# Side-chain requirements for a minibinder to an alphaproteobacterial lipoprotein

The target is a lipoprotein from Alphaproteobacteria, or possibly one domain of it.

Target sequence: MKNLIKKGPVIRAFFFSSLFIFYSCSHSKNTEQNLNFFSDQQKSNVEIFTVRDFYTQGKYQLYFDVFNKNEDVTIGRMAIYIFNKDCDDVPDDAKSNNILYSNHVFIGPYKNGVITFFPRKRLKCYTVKGFEKYL

Starting binder sequence: QRYRSFEFTEEENYLYDAFIRVRQYRRNRDNPYYRDALSPEEYRILKRRSREFLRAARKDPRLRSYLEFFFRR

Predicted complex (target, then binder):
């Protein structure tokens, strides 16, 4: 093994290339990191009972008031899709390429909580992308 | 579902927080799985603030529209 590395930057490059290929395959396995997100059923068990925003200290704050009706998962973070148009022109449950993530929270089973976003400007319309589990 | 922004002042948001917490407490009081109980003193304080918010909303069409949009009030 020591003798294999003695003169071969090319051999190192080859091994690194092989490792990158395996990392690409591991990225397919890293879709399992999406298991840290709520399932569709778990998402449907988060009640959003109001949404409010206000401006303070030069920043907008967007609040989601939620109730976690799941018995077995804790909310760690929320993600939303953002739209730069009136909600009347946005289909229900629409998706966009513009995604905003919330602060980190800890909203356990059967708990109320507030999930906060810090948009750069007041948002016109948004839909829920999903929730991440607290681990 | 789609959501739109409704802008509150800082004071309106403070009072509205009490309204929401009282509403959720009342809605879930009989739910055996509900764990966000309020002490009697906390509930009394939040009820007072919640009533302040509702009085403000009765006088302000902007706040009334928001409540009607979310709560059919």
């Amino acid at each position: 093994m020591k003798n294999l590395i003695k003169k071969g930057p090319v051999i190192r490059a080859f091994f690194f290339s092989s490792l990158f290929i395996f990392y690409s395959c591991s990225h397919s396995k890293n879709t399992e990191q999406n298991l840290n997100f709520f399932s569709d059923q778990q998402k449907s068990n988060v009640e959003i009972f109001t949404v409010r925003d206000f401006y303070t200290q030069g920043k907008y704050q967007l609040y989601f008031d939620v109730f976690n009706k799941n018995e077995d998962v804790t909310i760690g973070r929320m993600a939303i899709y953002i739209f730069n148009k009136d909600c009347d022109d946005v289909p229900d449950d629409a998706k966009s390429n513009n995604i905003l993530y919330s602060n980190h929270v800890f909203i356990g089973p059967y708990k109320n909580g507030v999930i906060t976003f810090f948009p750069r400007k007041r948002l016109k319309c948004y839909t829920v992308k999903g929730f991440e589990k607290y681990l | 579902q789609r959501y739109r922004s409704f802008e509150f002042t800082e004071e309106e948001n403070y009072l509205y927080d009490a309204f929401i917490r009282v509403r959720q407490y009342r809605r879930n009081r009989d739910n055996p799985y509900y764990r966000d109980a309020l002490s009697p003193e906390e509930y009394r304080i939040l009820k007072r603030r919640s009533r302040e918010f509702l009085r403000a909303a009765r006088k302000d069409p902007r706040l009334r529209s928001y409540l009607e949009f979310f709560f059919r009030r």

All structures and effects on binding described here come from computation, not from experiment.

## The N-terminal loop and first helix

Mutating the binder's R to Q at position 4 is predicted to diminish binding sharply. In the starting design, this loop arginine rests against the target's C87 and forms a salt bridge with D88. Neutral glutamine cannot preserve the charge pair, which may explain why the variant has no reliable binding mode.

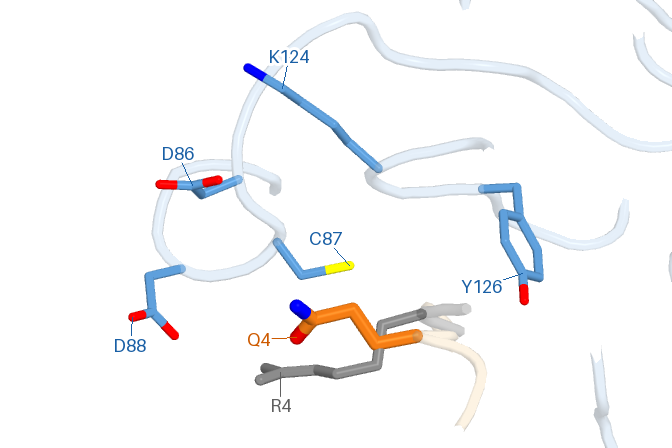
R to Q at position 4 near the target's C87 and D88, with the old side chain gray, the new one orange and target residues blue. Dashes in these pictures mark polar contacts in a single prediction; only those that persist from model to model count as bonds in the text.

With I to V at position 20, in the first helix, predicted binding is weaker. Isoleucine lies against the target's F49 and T50, whereas the smaller valine meets V114 in a different pose. Because the binder moves, the loss is hard to assign to one contact.

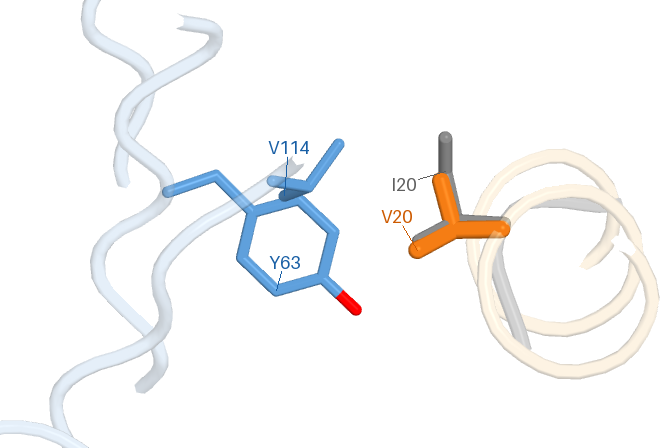
I to V at position 20, with the old binder overlaid on the new pose near the target's Y63 and V114.

The mutation F to W at position 8 is predicted to weaken binding. This loop phenylalanine leans on the target's R52 and makes a backbone hydrogen bond with D53. The tryptophan variant cannot be placed with confidence, perhaps because its larger ring disturbs that pairing.

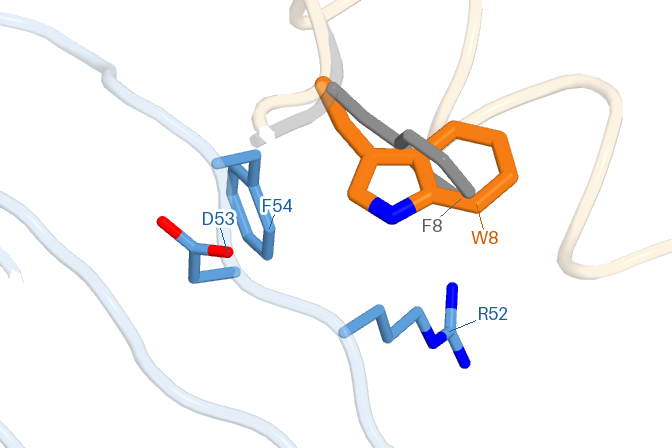
F to W at position 8 beside the target's R52, D53 and F54.

Predicted binding is much weaker with I to E at position 20, and no dependable pose emerges. Glutamate puts a charge where isoleucine covers the target's F49 and T50, and shielding that charge from water is probably costly.

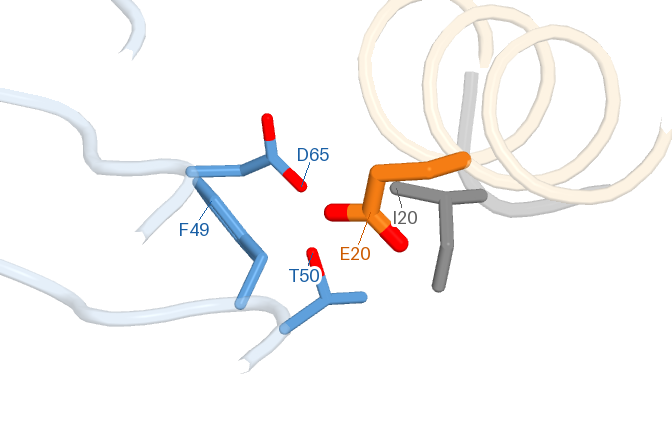
I to E at position 20 beside the target's F49, T50 and D65.

## The central loop and first helix

Changing D to Y at position 36 is predicted to diminish binding. The aspartate, in the binder's central loop, lies along the target's K111 and forms a salt bridge with it. Tyrosine gives up the complementary charge and finds no lasting contact in return.

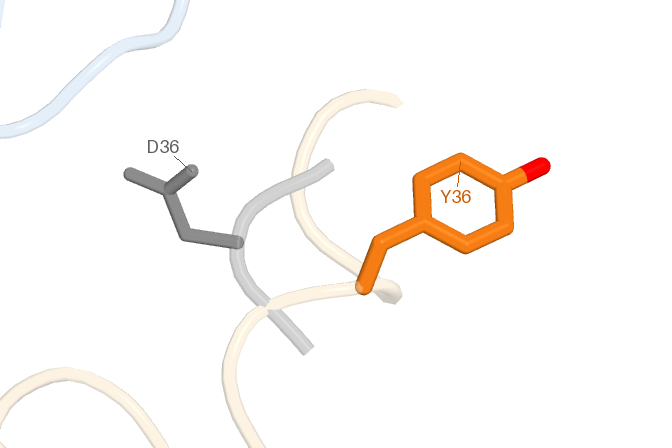
D to Y at position 36, with the old binder overlaid on the new pose.

The mutation D to E at position 17 is predicted to weaken binding greatly. This helical aspartate pairs with the target's R52 while sitting close to the like-charged D65. Glutamate keeps the charge, yet leaves the pose uncertain. Its extra methylene may misalign the salt bridge or increase repulsion from D65.

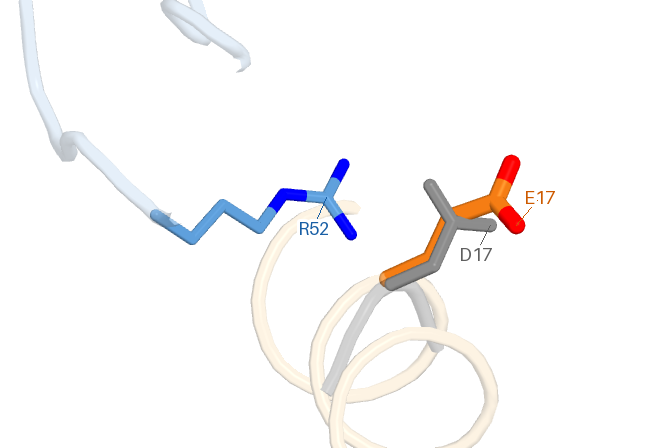
D to E at position 17, with the variant overlaid on the earlier pose beside the target's R52.

Replacing Y with K at position 33 is predicted to boost binding greatly, and this variant becomes the best design so far. The loop tyrosine rests on the target's Y110, while lysine has no consistent partner in this model. Elsewhere, the binder's R4 gains a salt bridge with the target's D86, and its Y3 trades packing on Y126 for V128. These contacts do not readily explain so large a gain.

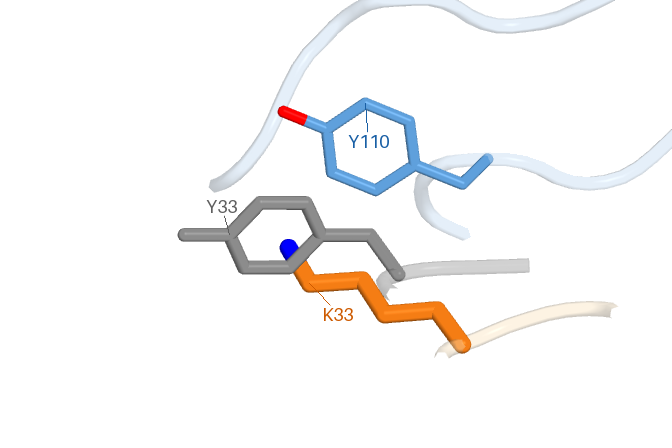
Y to K at position 33, with the old binder overlaid on the new pose near the target's Y110.

With Y to H at position 34, predicted binding is far weaker. In the best design so far, this tyrosine lies against the target's Y110; histidine only grazes Y134. The binder's R4 also loses its salt bridge with the target's D86. The smaller, more polar ring seems a poor substitute on this aromatic surface.

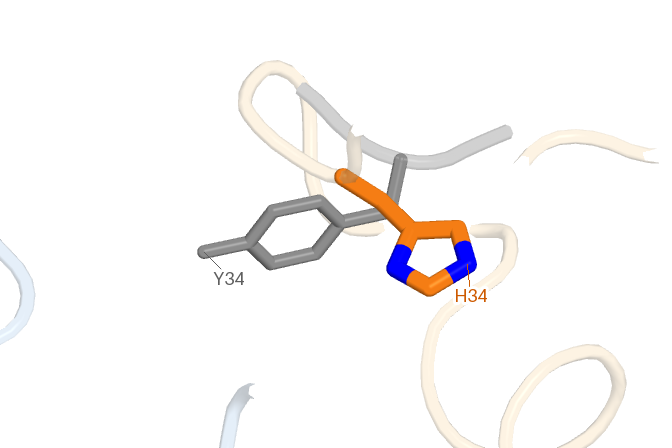
Y to H at position 34, with the old binder overlaid on the new pose.

The mutation N to F at position 28 is predicted to strengthen binding and is carried forward alongside K33. Both side chains reach from the first helix to the target's F67, but a nonpolar ring plausibly suits that partner better than an amide does. The binder's Q1 also gains a backbone hydrogen bond with the target's D93.

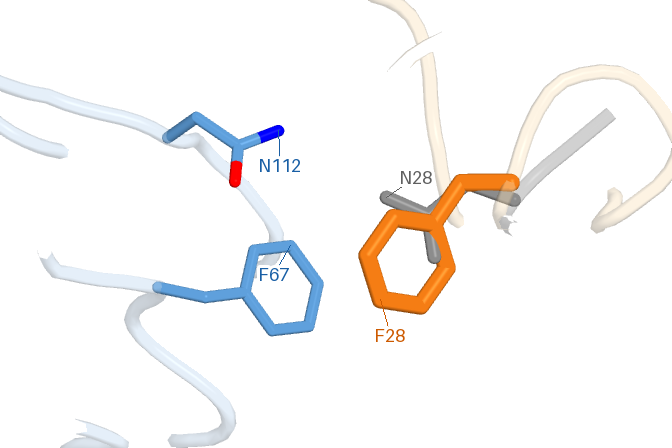
N to F at position 28 beside the target's F67 and N112.

Substituting E for Y at position 34 is predicted to diminish binding severely. In the best design so far, the tyrosine now touches the target's F67 and hydrogen-bonds to N112. Glutamate instead meets F106 as the pose shifts. Together with the histidine variant, this suggests that the site needs a large, mostly nonpolar ring.

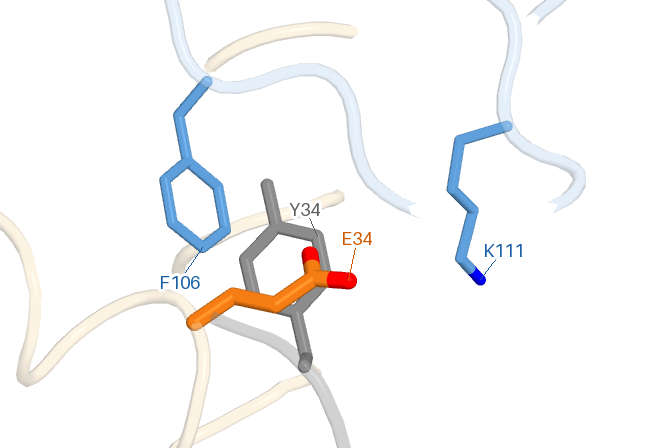
Y to E at position 34, with the old binder overlaid on the new pose near the target's F106 and K111.

## The N-terminal loop and the helical contacts

Predicted binding is stronger with F to L at position 8, which joins K33 and F28 in the best design so far. Leucine retains the backbone hydrogen bond with the target's D53 but no longer leans on R52. The binder's D17 and I20 now pack against that arginine instead. A smaller residue may let the helix settle closer, consistent with the loss seen for bulky tryptophan.

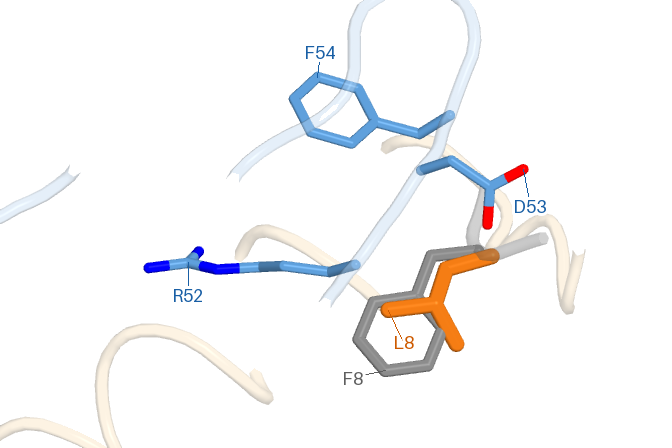
F to L at position 8 beside the target's R52, D53 and F54.

The mutation S to N at position 5 is predicted to weaken binding. This loop serine hydrogen-bonds to the target's D53 and touches R122. Asparagine lies against both, but directs its hydrogen bonds to Y60 and the backbone of L123. Meanwhile, the binder's D17 stops packing on the target's R52, and its D36 loses the salt bridge with K111. These losses may outweigh the new local contacts.

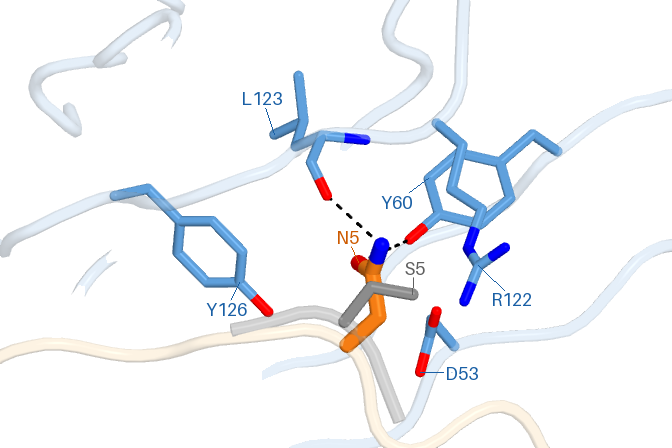
S to N at position 5 among the target's D53, Y60, R122 and L123.

Changing Y to M at position 66, in the third helix, leaves predicted binding essentially unchanged, so tyrosine stays. Its hydrogen bond to the backbone of the target's V51 disappears, and methionine makes no persistent contact. A salt bridge between the binder's K33 and the target's E71, present in the best design so far, also goes. Neither appears essential, although new packing by the binder's Y3 and I20 may compensate.

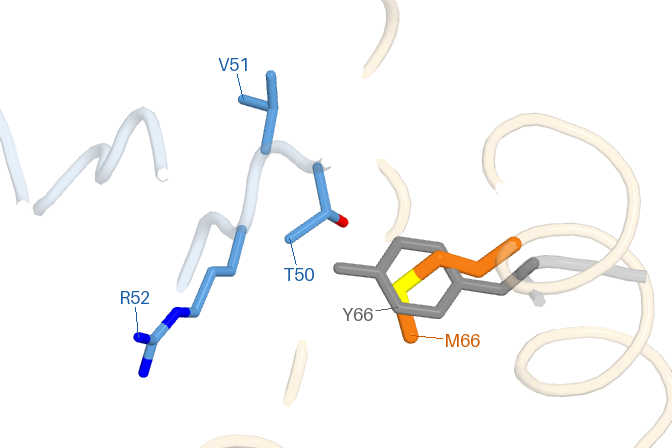
Y to M at position 66 near the target's T50, V51 and R52.

With F to M at position 28, predicted binding is about the same, and phenylalanine is retained. Methionine covers the target's F67 as the ring does. The advantage over asparagine therefore seems to come from nonpolar surface, without requiring aromatic stacking.

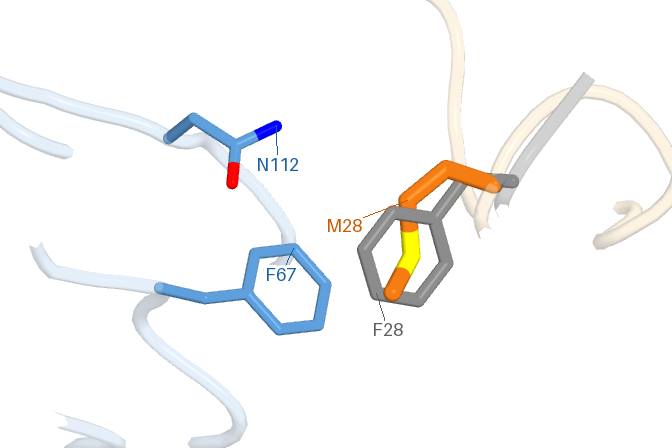
F to M at position 28 beside the target's F67 and N112.

The mutation I to V at position 20, now made in the best design so far, has little effect on predicted binding and is not kept. Isoleucine touches the target's F49, T50 and R52; valine keeps F49 and meets D65. The same mutation weakened predicted binding in the starting design, so tolerance for a smaller residue apparently depends on the surrounding sequence.

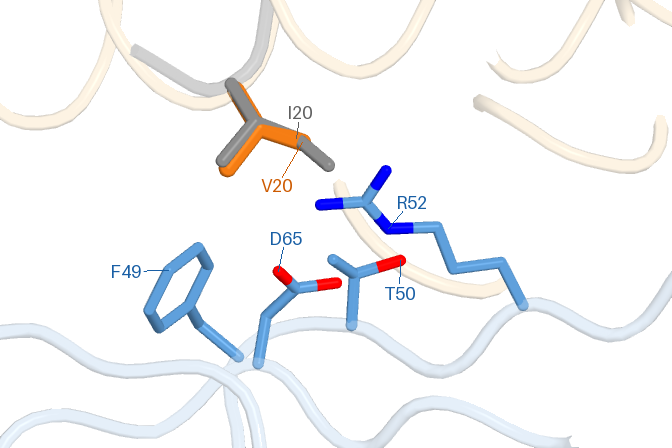
I to V at position 20 among the target's F49, T50, R52 and D65.

Replacing F with K at position 6 is predicted to weaken binding markedly. The phenylalanine engages the target's D53 only through a backbone hydrogen bond. Lysine makes backbone bonds to both V51 and D53, but the pose shifts, and the binder's Y3, S5 and E7 lose packing on the target's F64, R122 and Y55, respectively. The ring may help shape the loop that presents these neighbors.

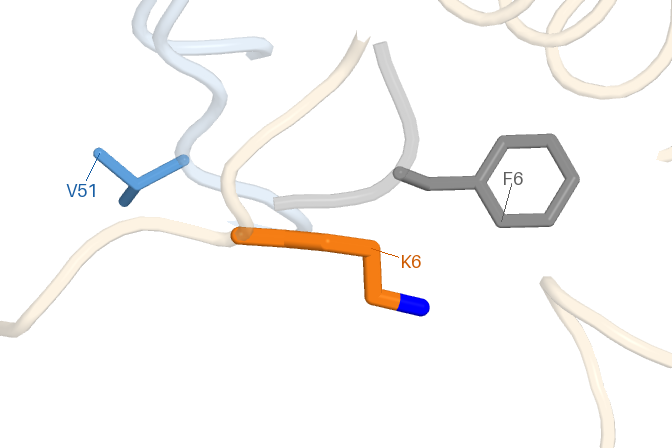
F to K at position 6, with the old binder overlaid on the new pose near the target's V51.

Predicted binding is weaker with E to P at position 7. Glutamate forms a salt bridge with the target's R122, rests on Y55 and makes a backbone hydrogen bond to D53. Proline touches all three, but has neither a charge nor a backbone NH, and the loss of both polar interactions probably contributes to the decline.

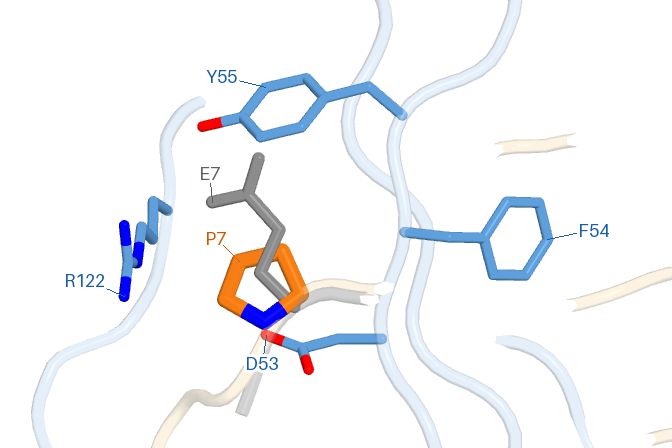
E to P at position 7 among the target's D53, F54, Y55 and R122.

## The interface as a whole

The best design overall combines Y to K at position 33, N to F at position 28 and F to L at position 8. Its predicted binding is much stronger than that of the starting design, and its interface is modelled with confidence.

Final binder sequence: QRYRSFELTEEENYLYDAFIRVRQYRRFRDNPKYRDALSPEEYRILKRRSREFLRAARKDPRLRSYLEFFFRR

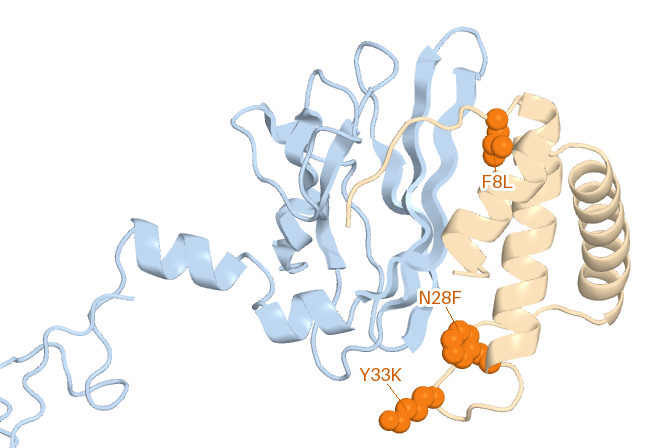
The final complex, with the target pale blue, the binder pale orange and the side chains that differ from the start as orange spheres.

The predictions favor an N-terminal loop that makes backbone bonds with the target's D53 and Y126, with a small polar residue at binder position 5, phenylalanine at 6 and leucine rather than a ring at 8. They also favor complementary charges: the binder's R4, E7, D17 and D36 pair with the target's D88, R122, R52 and K111, respectively.

Nonpolar side chains are preferred at binder position 20, against the target's F49, and at 28, against F67. Tyrosine suits position 34, beside the target's F67 and N112. Lysine is favored over tyrosine at 33 and reaches the target's E71 and Y110 in the final model, while position 66 tolerates methionine. The changes to avoid are breaking the charge pairs at binder positions 4, 7 and 36, lengthening D17, enlarging residues 5 or 8, and introducing charge at 6, 20 or 34.